# Nanobody design against an acyl carrier protein

Target, an acyl carrier protein from Streptosporangiales: MSGAQPDGVTVDAVVAVIRRHLAELLVMEPDEIDPDLPLTAYGLDSQSAVSLVAVLEDWSGAPIDAAIVFDRPSVAELAEAAVAAVQGRPAT

Starting nanobody, numbered sequentially: QVKLQQSGGGLVQPGGSLRLSCAASESISKNSVLGWYRQAPGNQRELVATILVGGKLKYADSVKGRFTISRDNAKNTVYLQMNNLEPGDTAVYYCNLRVYNGAYDADEYWGQGTQVTVSS

Here is the predicted structure of the unmutated complex.
Amino acid sequence: MSGAQPDGVTVDAVVAVIRRHLAELLVMEPDEIDPDLPLTAYGLDSQSAVSLVAVLEDWSGAPIDAAIVFDRPSVAELAEAAVAAVQGRPAT
Amino acid sequence: QVKLQQSGGGLVQPGGSLRLSCAASESISKNSVLGWYRQAPGNQRELVATILVGGKLKYADSVKGRFTISRDNAKNTVYLQMNNLEPGDTAVYYCNLRVYNGAYDADEYWGQGTQVTVSS
């Protein structure tokens, strides 16, 4: 029934990864990060946001278009983009 | 709907101190960015100091070490303590509140402005 990874990649799981990374970067607790706020509300500059995309690529194993950073995404939107990238990978 | 009422300001000698206050008409959501801006005659409005979501503080280089932004949540008030004032600090100071409503939506509010004049 279950495999190692296919049913474990959810928006909530990616939000948790993002929260942990931001908490370390911003010296906050993960539960203080509201997933509906834009990253810029926390003062995250574009270089740090691109680094976060790289963290998600490494974690998920799927390429994520870093251009999303310029749309000023929320944590939830970045998580949705990561899930979409994982689901949209050609049968690799 | 949030109204920002500023107080403080005035004329001060170089080296002097002033404290600006900005009282919000409602409690300030924790999902808010608070800021102080200033505009001198002939110049664009510039950021002076800000409190970001989560409490991180940022200052303009020109005021770092002399100005301190703070807040008192019980009074719905944000402050700017200005020490060692210089003539170049002469400007109208505005408080700003940006309230994020979750999605991409933020409401932005400005105080009425207060004059700070640093002159011998």
């Amino acid at each position: 029934m279950s495999g190692a990874q296919p049913d474990g990649v959810t928006v909530d799981a990616v939000v948790a990864v993002i929260r942990r990374h931001l908490a370390e970067l911003l010296v906050m607790e993960p539960d203080e990060i509201d997933p509906d706020l834009p990253l810029t509300a926390y003062g995250l500059d574009s270089q740090s946001a691109v680094s976060l995309v790289a963290v998600l690529e490494d974690w998920s194993g799927a390429p994520i278009d870093a251009a999303i950073v310029f749309d000023r995404p929320s944590v939830a939107e970045l998580a949705e983009a990561a899930v979409a990238a994982v689901q949209g990978r050609p049968a690799t | 709907q949030v109204k920002l009422q500023q107080s403080g300001g005035g004329l001060v000698q170089p080296g002097g101190s002033l404290r600006l206050s900005c009282a919000a008409s409602e409690s300030i959501s924790k999902n808010s960015v608070l800021g102080w801006y200033r505009q001198a005659p002939g110049n664009q409005r510039e950021l002076v100091a800000t409190i970001l979501v989560g409490g991180k503080l940022k200052y303009a280089d020109s005021v770092k070490g002399r100005f301190t932004i703070s807040r008192d949540n019980a009074k719905n008030t944000v402050y700017l303590q200005m020490n060692n004032l210089e003539p170049g600090d002469t400007a109208v100071y505005y408080c700003n509140l940006r309230v994020y409503n979750g999605a991409y939506d933020a409401d932005e509010y400005w105080g009425q402005g207060t004059q700070v004049t640093v002159s011998s």

All structures and effects on binding described here are computed predictions, not measurements.

## The CDR2 and CDR3 loops

Binder Val53 rests against target Leu37, Ala41 and Tyr42, with a backbone hydrogen bond to Ala41, while binder Tyr104 hydrogen-bonds to target Glu77. What happens with Val53 to His and Tyr104 to Val?

Result: The mutant scores below the starting design, which remains the template. It has no reliable pose, so neither change can be singled out.

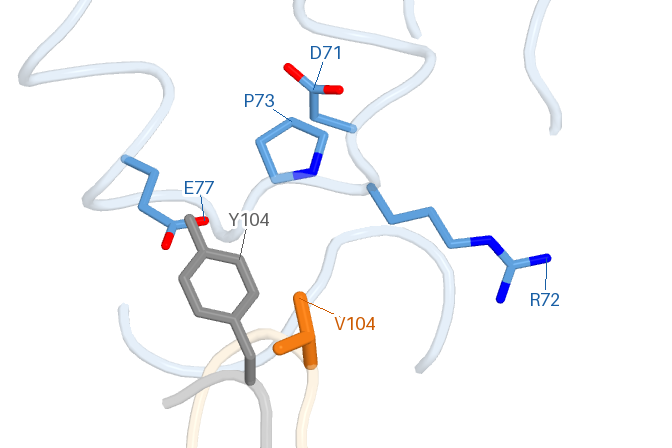
Tyr104 to Val overlaid on the earlier pose near target Asp71 and Glu77, with the old side chain gray, the new orange and target residues blue. These views use one predicted model apiece and draw its polar contacts as dashes; a bond that most other predictions lack is treated as absent in the text.

Binder Lys58 grazes target Gly43, binder Gly102 grazes target Asp36, and binder Ala103 grazes target Asp36 and Pro38. How do Lys58 to Gln, Gly102 to Asn and Ala103 to Val fare?

Result: Computed binding is about level, and the template stays. The same faint contacts persist, suggesting that these side chains contribute little.

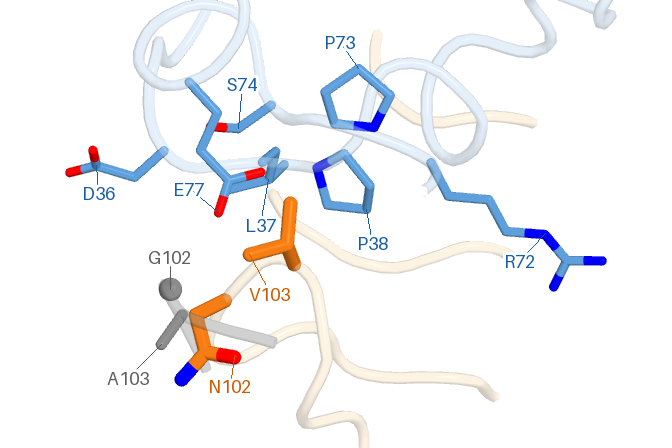
Ala103 to Val and Gly102 to Asn near target Asp36 and Pro38, with the old binder overlaid on the new pose.

Binder Tyr100 lies against target Leu37, Pro38 and Ala41. What follows from Tyr100 to Leu, with Gly102 to Asp beside target Asp36?

Result: Computed binding goes down, and the binder's placement is uncertain. Repulsion between the aspartates or altered packing at position 100 could contribute.

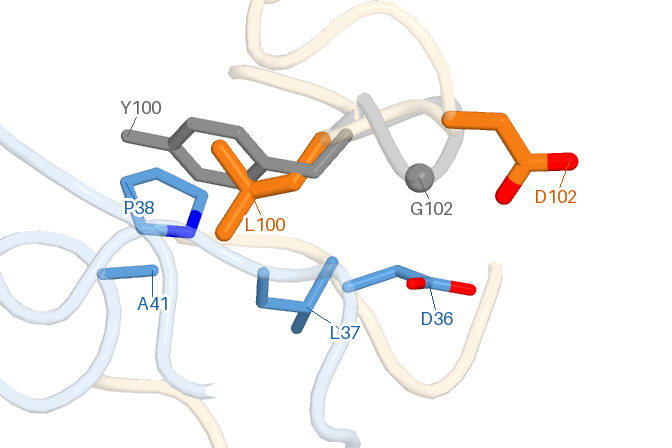
Tyr100 to Leu and Gly102 to Asp overlaid on the earlier pose near target Asp36, Leu37 and Pro38.

Binder Gly54 and Gly102 just reach target Met28 and Asp36, respectively. What do Gly54 to Leu and Gly102 to Tyr do?

Result: The mutant is predicted to bind more weakly. No dependable pose emerges; perhaps one of these sites lacks room for a bulky side chain.

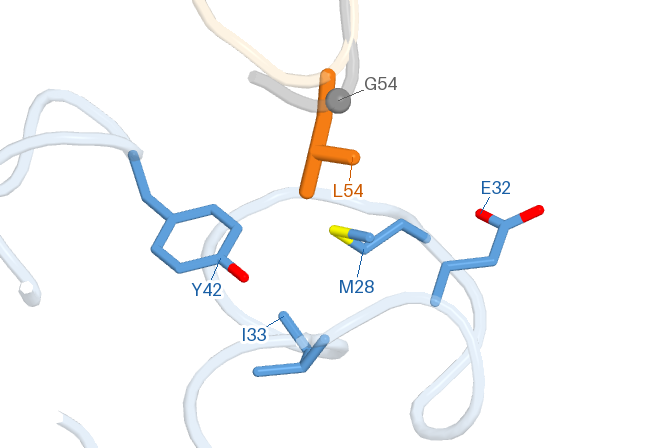
Gly54 to Leu near target Met28, Glu32 and Tyr42.

## CDR3 and the target's charged patch

Binder Tyr104 hydrogen-bonds to target Glu77, while binder Ala106 has no lasting contact. What comes of Tyr104 to Arg and Ala106 to Glu?

Result: Computed binding goes up sharply, and this mutant becomes the template. Arg104 forms salt bridges with target Asp71 and Glu77 and hydrogen-bonds to the backbone of Asp71 and Arg72. Glu106 pairs with target Arg72. Complementary charges probably explain the joint gain.

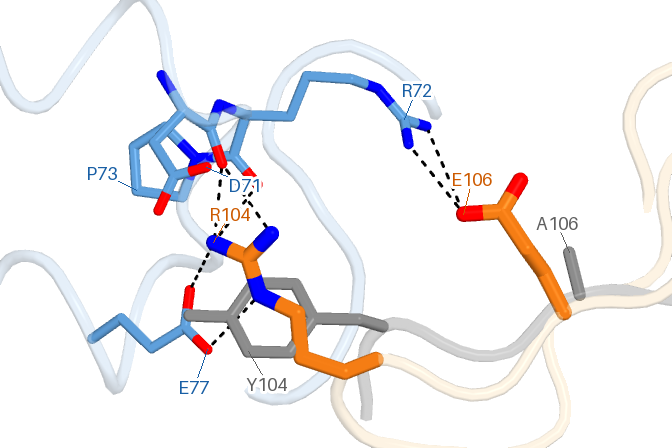
Tyr104 to Arg and Ala106 to Glu near target Asp71, Arg72 and Glu77.

Binder Arg104 and Glu106 hold those salt bridges, whereas binder Arg98 has no stable target partner. How do Arg98 to Ile, Arg104 to Tyr and Glu106 to Ala fare?

Result: The mutant scores far below the template. None of the new residues keeps steady contact with the target, supporting the idea that the charge pairing matters.

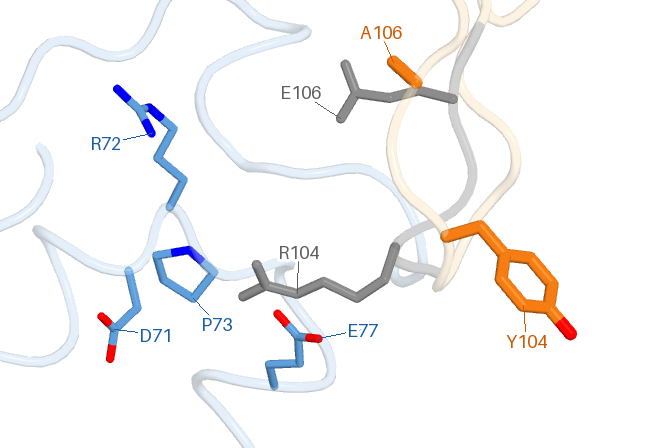
Arg104 to Tyr and Glu106 to Ala near target Asp71, Arg72 and Glu77.

## Around target Ala41, Tyr42 and Gly43

Binder Asn31 hydrogen-bonds to target Asp34 and touches Leu37. Binder Leu52 meets target Tyr42 and Gly43, and binder Tyr100 covers target Leu37, Pro38 and Ala41. What happens with Asn31 to His, Leu52 to Tyr and Tyr100 to Val?

Result: The mutant is predicted to bind more tightly and becomes the template. His31 rests on target Asp34 and Leu37, Tyr52 spans Ala41, Tyr42 and Gly43, and Val100 retains Pro38 and Ala41. Binder Lys56 now presses against target Gly43, and binder Ala103 gains a backbone hydrogen bond with target Asp36.

These additions may outweigh the losses: binder Lys58's hydrogen bond to target Gly43, and the links from binder Arg104 and Glu106 to target Arg72. No single change can take the credit.

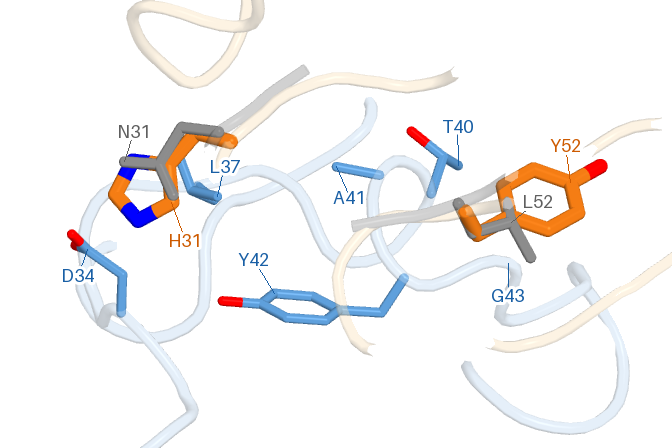
Leu52 to Tyr and Asn31 to His near target Asp34, Leu37, Ala41 and Tyr42.

Binder Tyr52 now covers target Ala41 through Gly43, and binder Gly54 brushes target Met28. What do Tyr52 to Thr and Gly54 to Tyr do?

Result: Computed binding goes down steeply, with no trustworthy pose. Threonine may be too short to replace the ring, or tyrosine may crowd position 54.

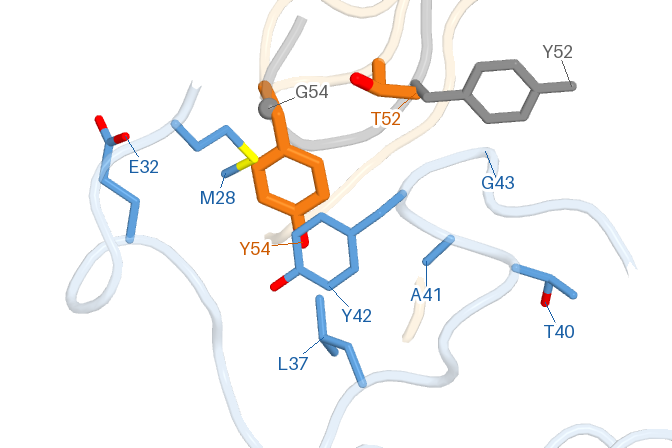
Gly54 to Tyr and Tyr52 to Thr overlaid on the earlier pose near target Met28 and Tyr42.

Binder Lys56 hydrogen-bonds to the backbone of target Gly43, while binder Arg104 engages target Glu77 and the Asp71 backbone. What follows from Lys56 to Ser and Arg104 to Pro?

Result: The mutant comes out far behind in the prediction. Ser56 only skims target Leu26 and Tyr42, Pro104 has no steady partner, and binder Ala103 loses its backbone bond. Binder Glu106 regains target Arg72, apparently too little to offset the lost polar contacts.

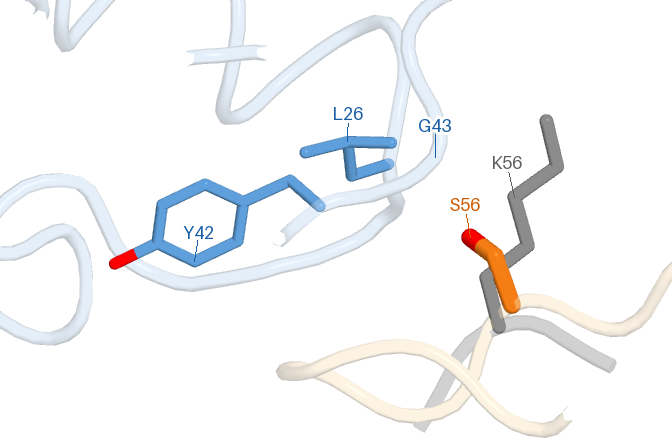
Lys56 to Ser near target Leu26, Tyr42 and Gly43.

Binder Tyr52 lies along target Ala41 through Gly43, binder Gly54 borders target Met28, and binder Gly102 skims target Asp36 through Pro38. How do Tyr52 to Ser, Gly54 to Asp and Gly102 to Lys fare?

Result: This mutant scores far below the template and cannot be placed reliably. Lost aromatic packing is one plausible cause.

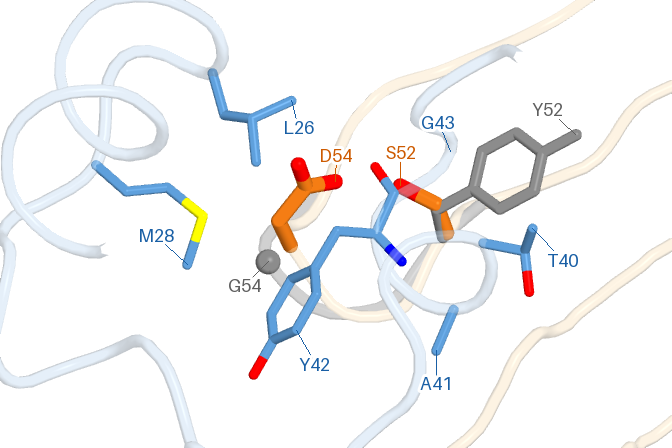
Tyr52 to Ser and Gly54 to Asp overlaid on the earlier pose near target Met28 and Tyr42.

Binder Val33 lightly touches target Ala41, which binder Tyr52 also covers. What comes of Val33 to Ile and Tyr52 to Glu, with Gly102 to Val beside target Asp36 through Pro38?

Result: The mutant is predicted to bind much more weakly. Its pose is unresolved, but a charged glutamate probably suits the tyrosine's packing site poorly.

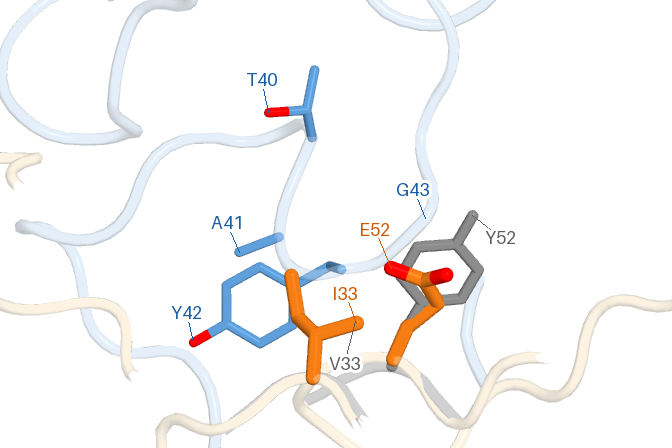
Tyr52 to Glu and Val33 to Ile near target Ala41, Tyr42 and Gly43.

Binder Lys56 bonds to target Gly43, binder Gly102 skims target Asp36 through Pro38, and binder Arg104 holds target Asp71 and Glu77. What happens with Lys56 to Val, Gly102 to Pro and Arg104 to Pro?

Result: Computed binding goes far down. Val56 meets target Leu26, Pro102 grazes target Asp36 and Leu37, and Pro104 disengages. Binder Lys58 picks up a bond to target Gly43, but binder Ala103 loses its bond to Asp36. The new side chains cannot donate hydrogen bonds, which likely matters at 56 and 104.

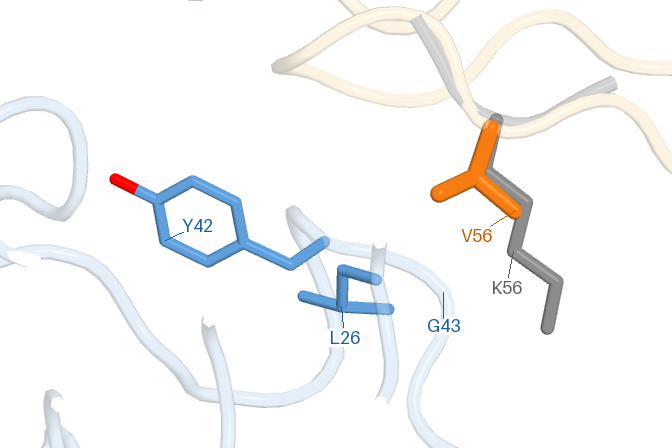
Lys56 to Val near target Leu26, Tyr42 and Gly43.

Binder Tyr52 sits on target Ala41 through Gly43, with binder Gly54 near target Met28 and binder Gly102 near target Asp36. What do Tyr52 to Leu, Gly54 to Trp and Gly102 to Thr do?

Result: The mutant falls far behind in the prediction, without a credible pose. Earlier templates accommodate Leu52, so suspicion falls more on the glycine replacements.

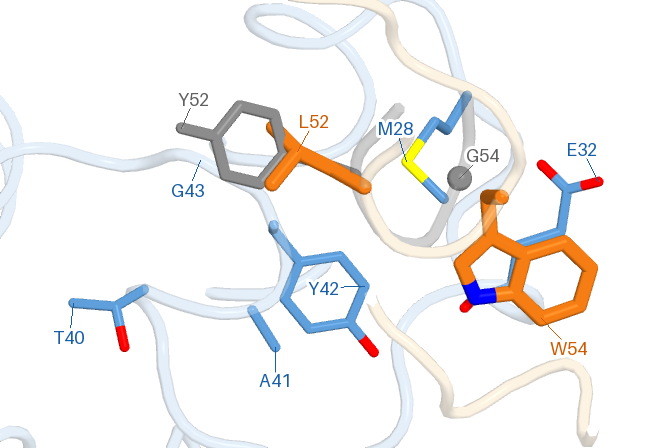
Tyr52 to Leu and Gly54 to Trp near target Met28, Ala41 and Tyr42.

Binder Val33 and Tyr52 share target Ala41, and binder Arg104 pairs with target Glu77. How do Val33 to Phe, Tyr52 to Gln and Arg104 to Thr fare?

Result: The combination scores far below the template. Its contacts are uncertain, though removing both the ring at 52 and the charge at 104 is plausibly costly.

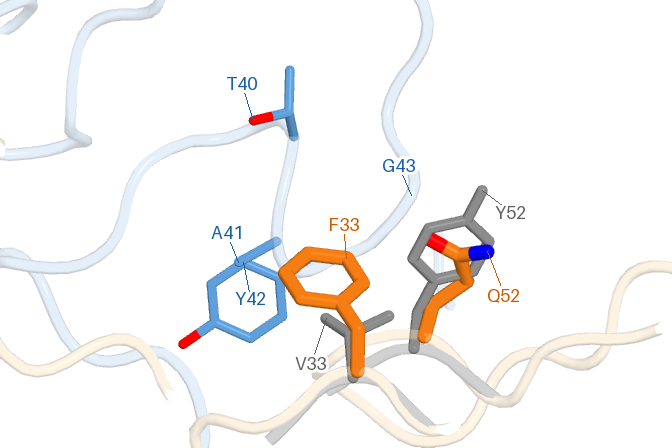
Tyr52 to Gln and Val33 to Phe overlaid on the earlier pose near target Ala41 and Tyr42.

## The loops flanking target Leu37

Binder Val53 nestles against target Leu37, Ala41 and Tyr42, while binder Gly54 brushes target Met28. What follows from Val53 to Lys and Gly54 to Gln?

Result: Much weaker binding is predicted, with no settled pose. Lysine's charge may be unwelcome on this largely nonpolar surface, and glutamine may crowd the loop.

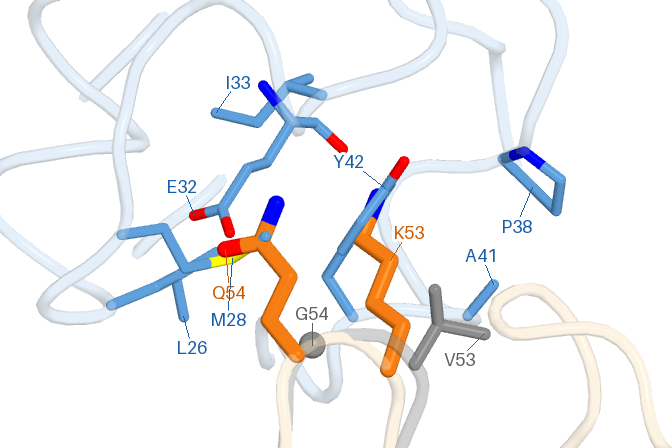
Val53 to Lys and Gly54 to Gln overlaid on the earlier pose near target Met28, Ala41 and Tyr42.

Binder Arg98 and Asn101 lack steady target contacts, and binder Gly102 skims target Asp36 through Pro38. What comes of Arg98 to Ile, Asn101 to Tyr and Gly102 to Ala?

Result: The mutant comes out ahead in the prediction and becomes the template. Ile98 has no steady partner, Tyr101 grazes target Leu37, and Ala102 keeps glycine's light contacts. These contacts do not explain the gain.

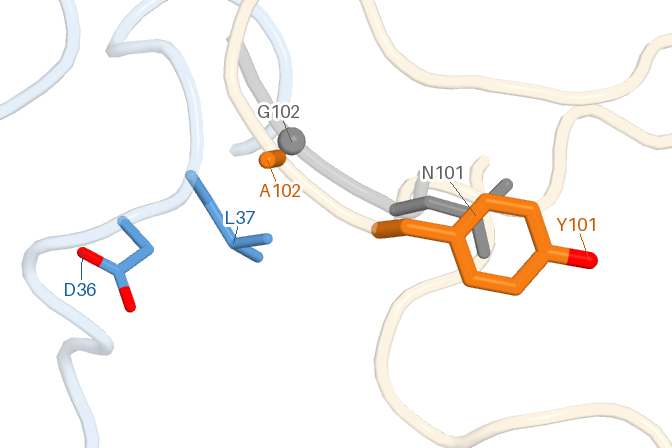
Gly102 to Ala and Asn101 to Tyr near target Asp36 and Leu37.

## The whole interface

That last template is the best overall, scoring far above the start with a confidently predicted interface. It carries His31, Tyr52, Ile98, Val100, Tyr101, Ala102, Arg104 and Glu106.

Final sequence: QVKLQQSGGGLVQPGGSLRLSCAASESISKHSVLGWYRQAPGNQRELVATIYVGGKLKYADSVKGRFTISRDNAKNTVYLQMNNLEPGDTAVYYCNLIVVYAARDEDEYWGQGTQVTVSS

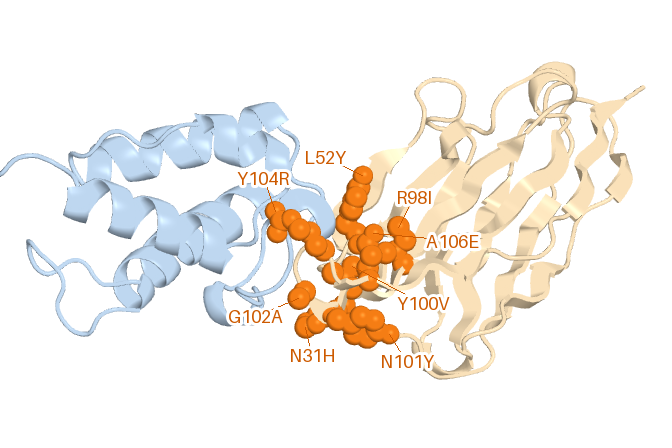
The final complex, with the target pale blue, the binder pale orange and side chains that differ from the start as orange spheres.

The predictions favor aromatic and compact nonpolar side chains over target Leu37, Pro38, Ala41 and Tyr42, supplied by binder His31, Val33, Tyr52, Val53 and Val100. Around this core they favor long, positively charged hydrogen-bond donors: binder Lys56 for the target's Gly43 backbone, and binder Arg104 for target Glu77 and the Asp71 and Arg72 backbone. Binder Ala103 adds a backbone bond to target Asp36.

They disfavor replacing Gly54, putting polar residues at 53 or smaller polar ones at 52, and removing Lys56 or Arg104. Position 102 accepts alanine and appears to tolerate asparagine. Because every mutant combines changes, each single-position preference remains an inference.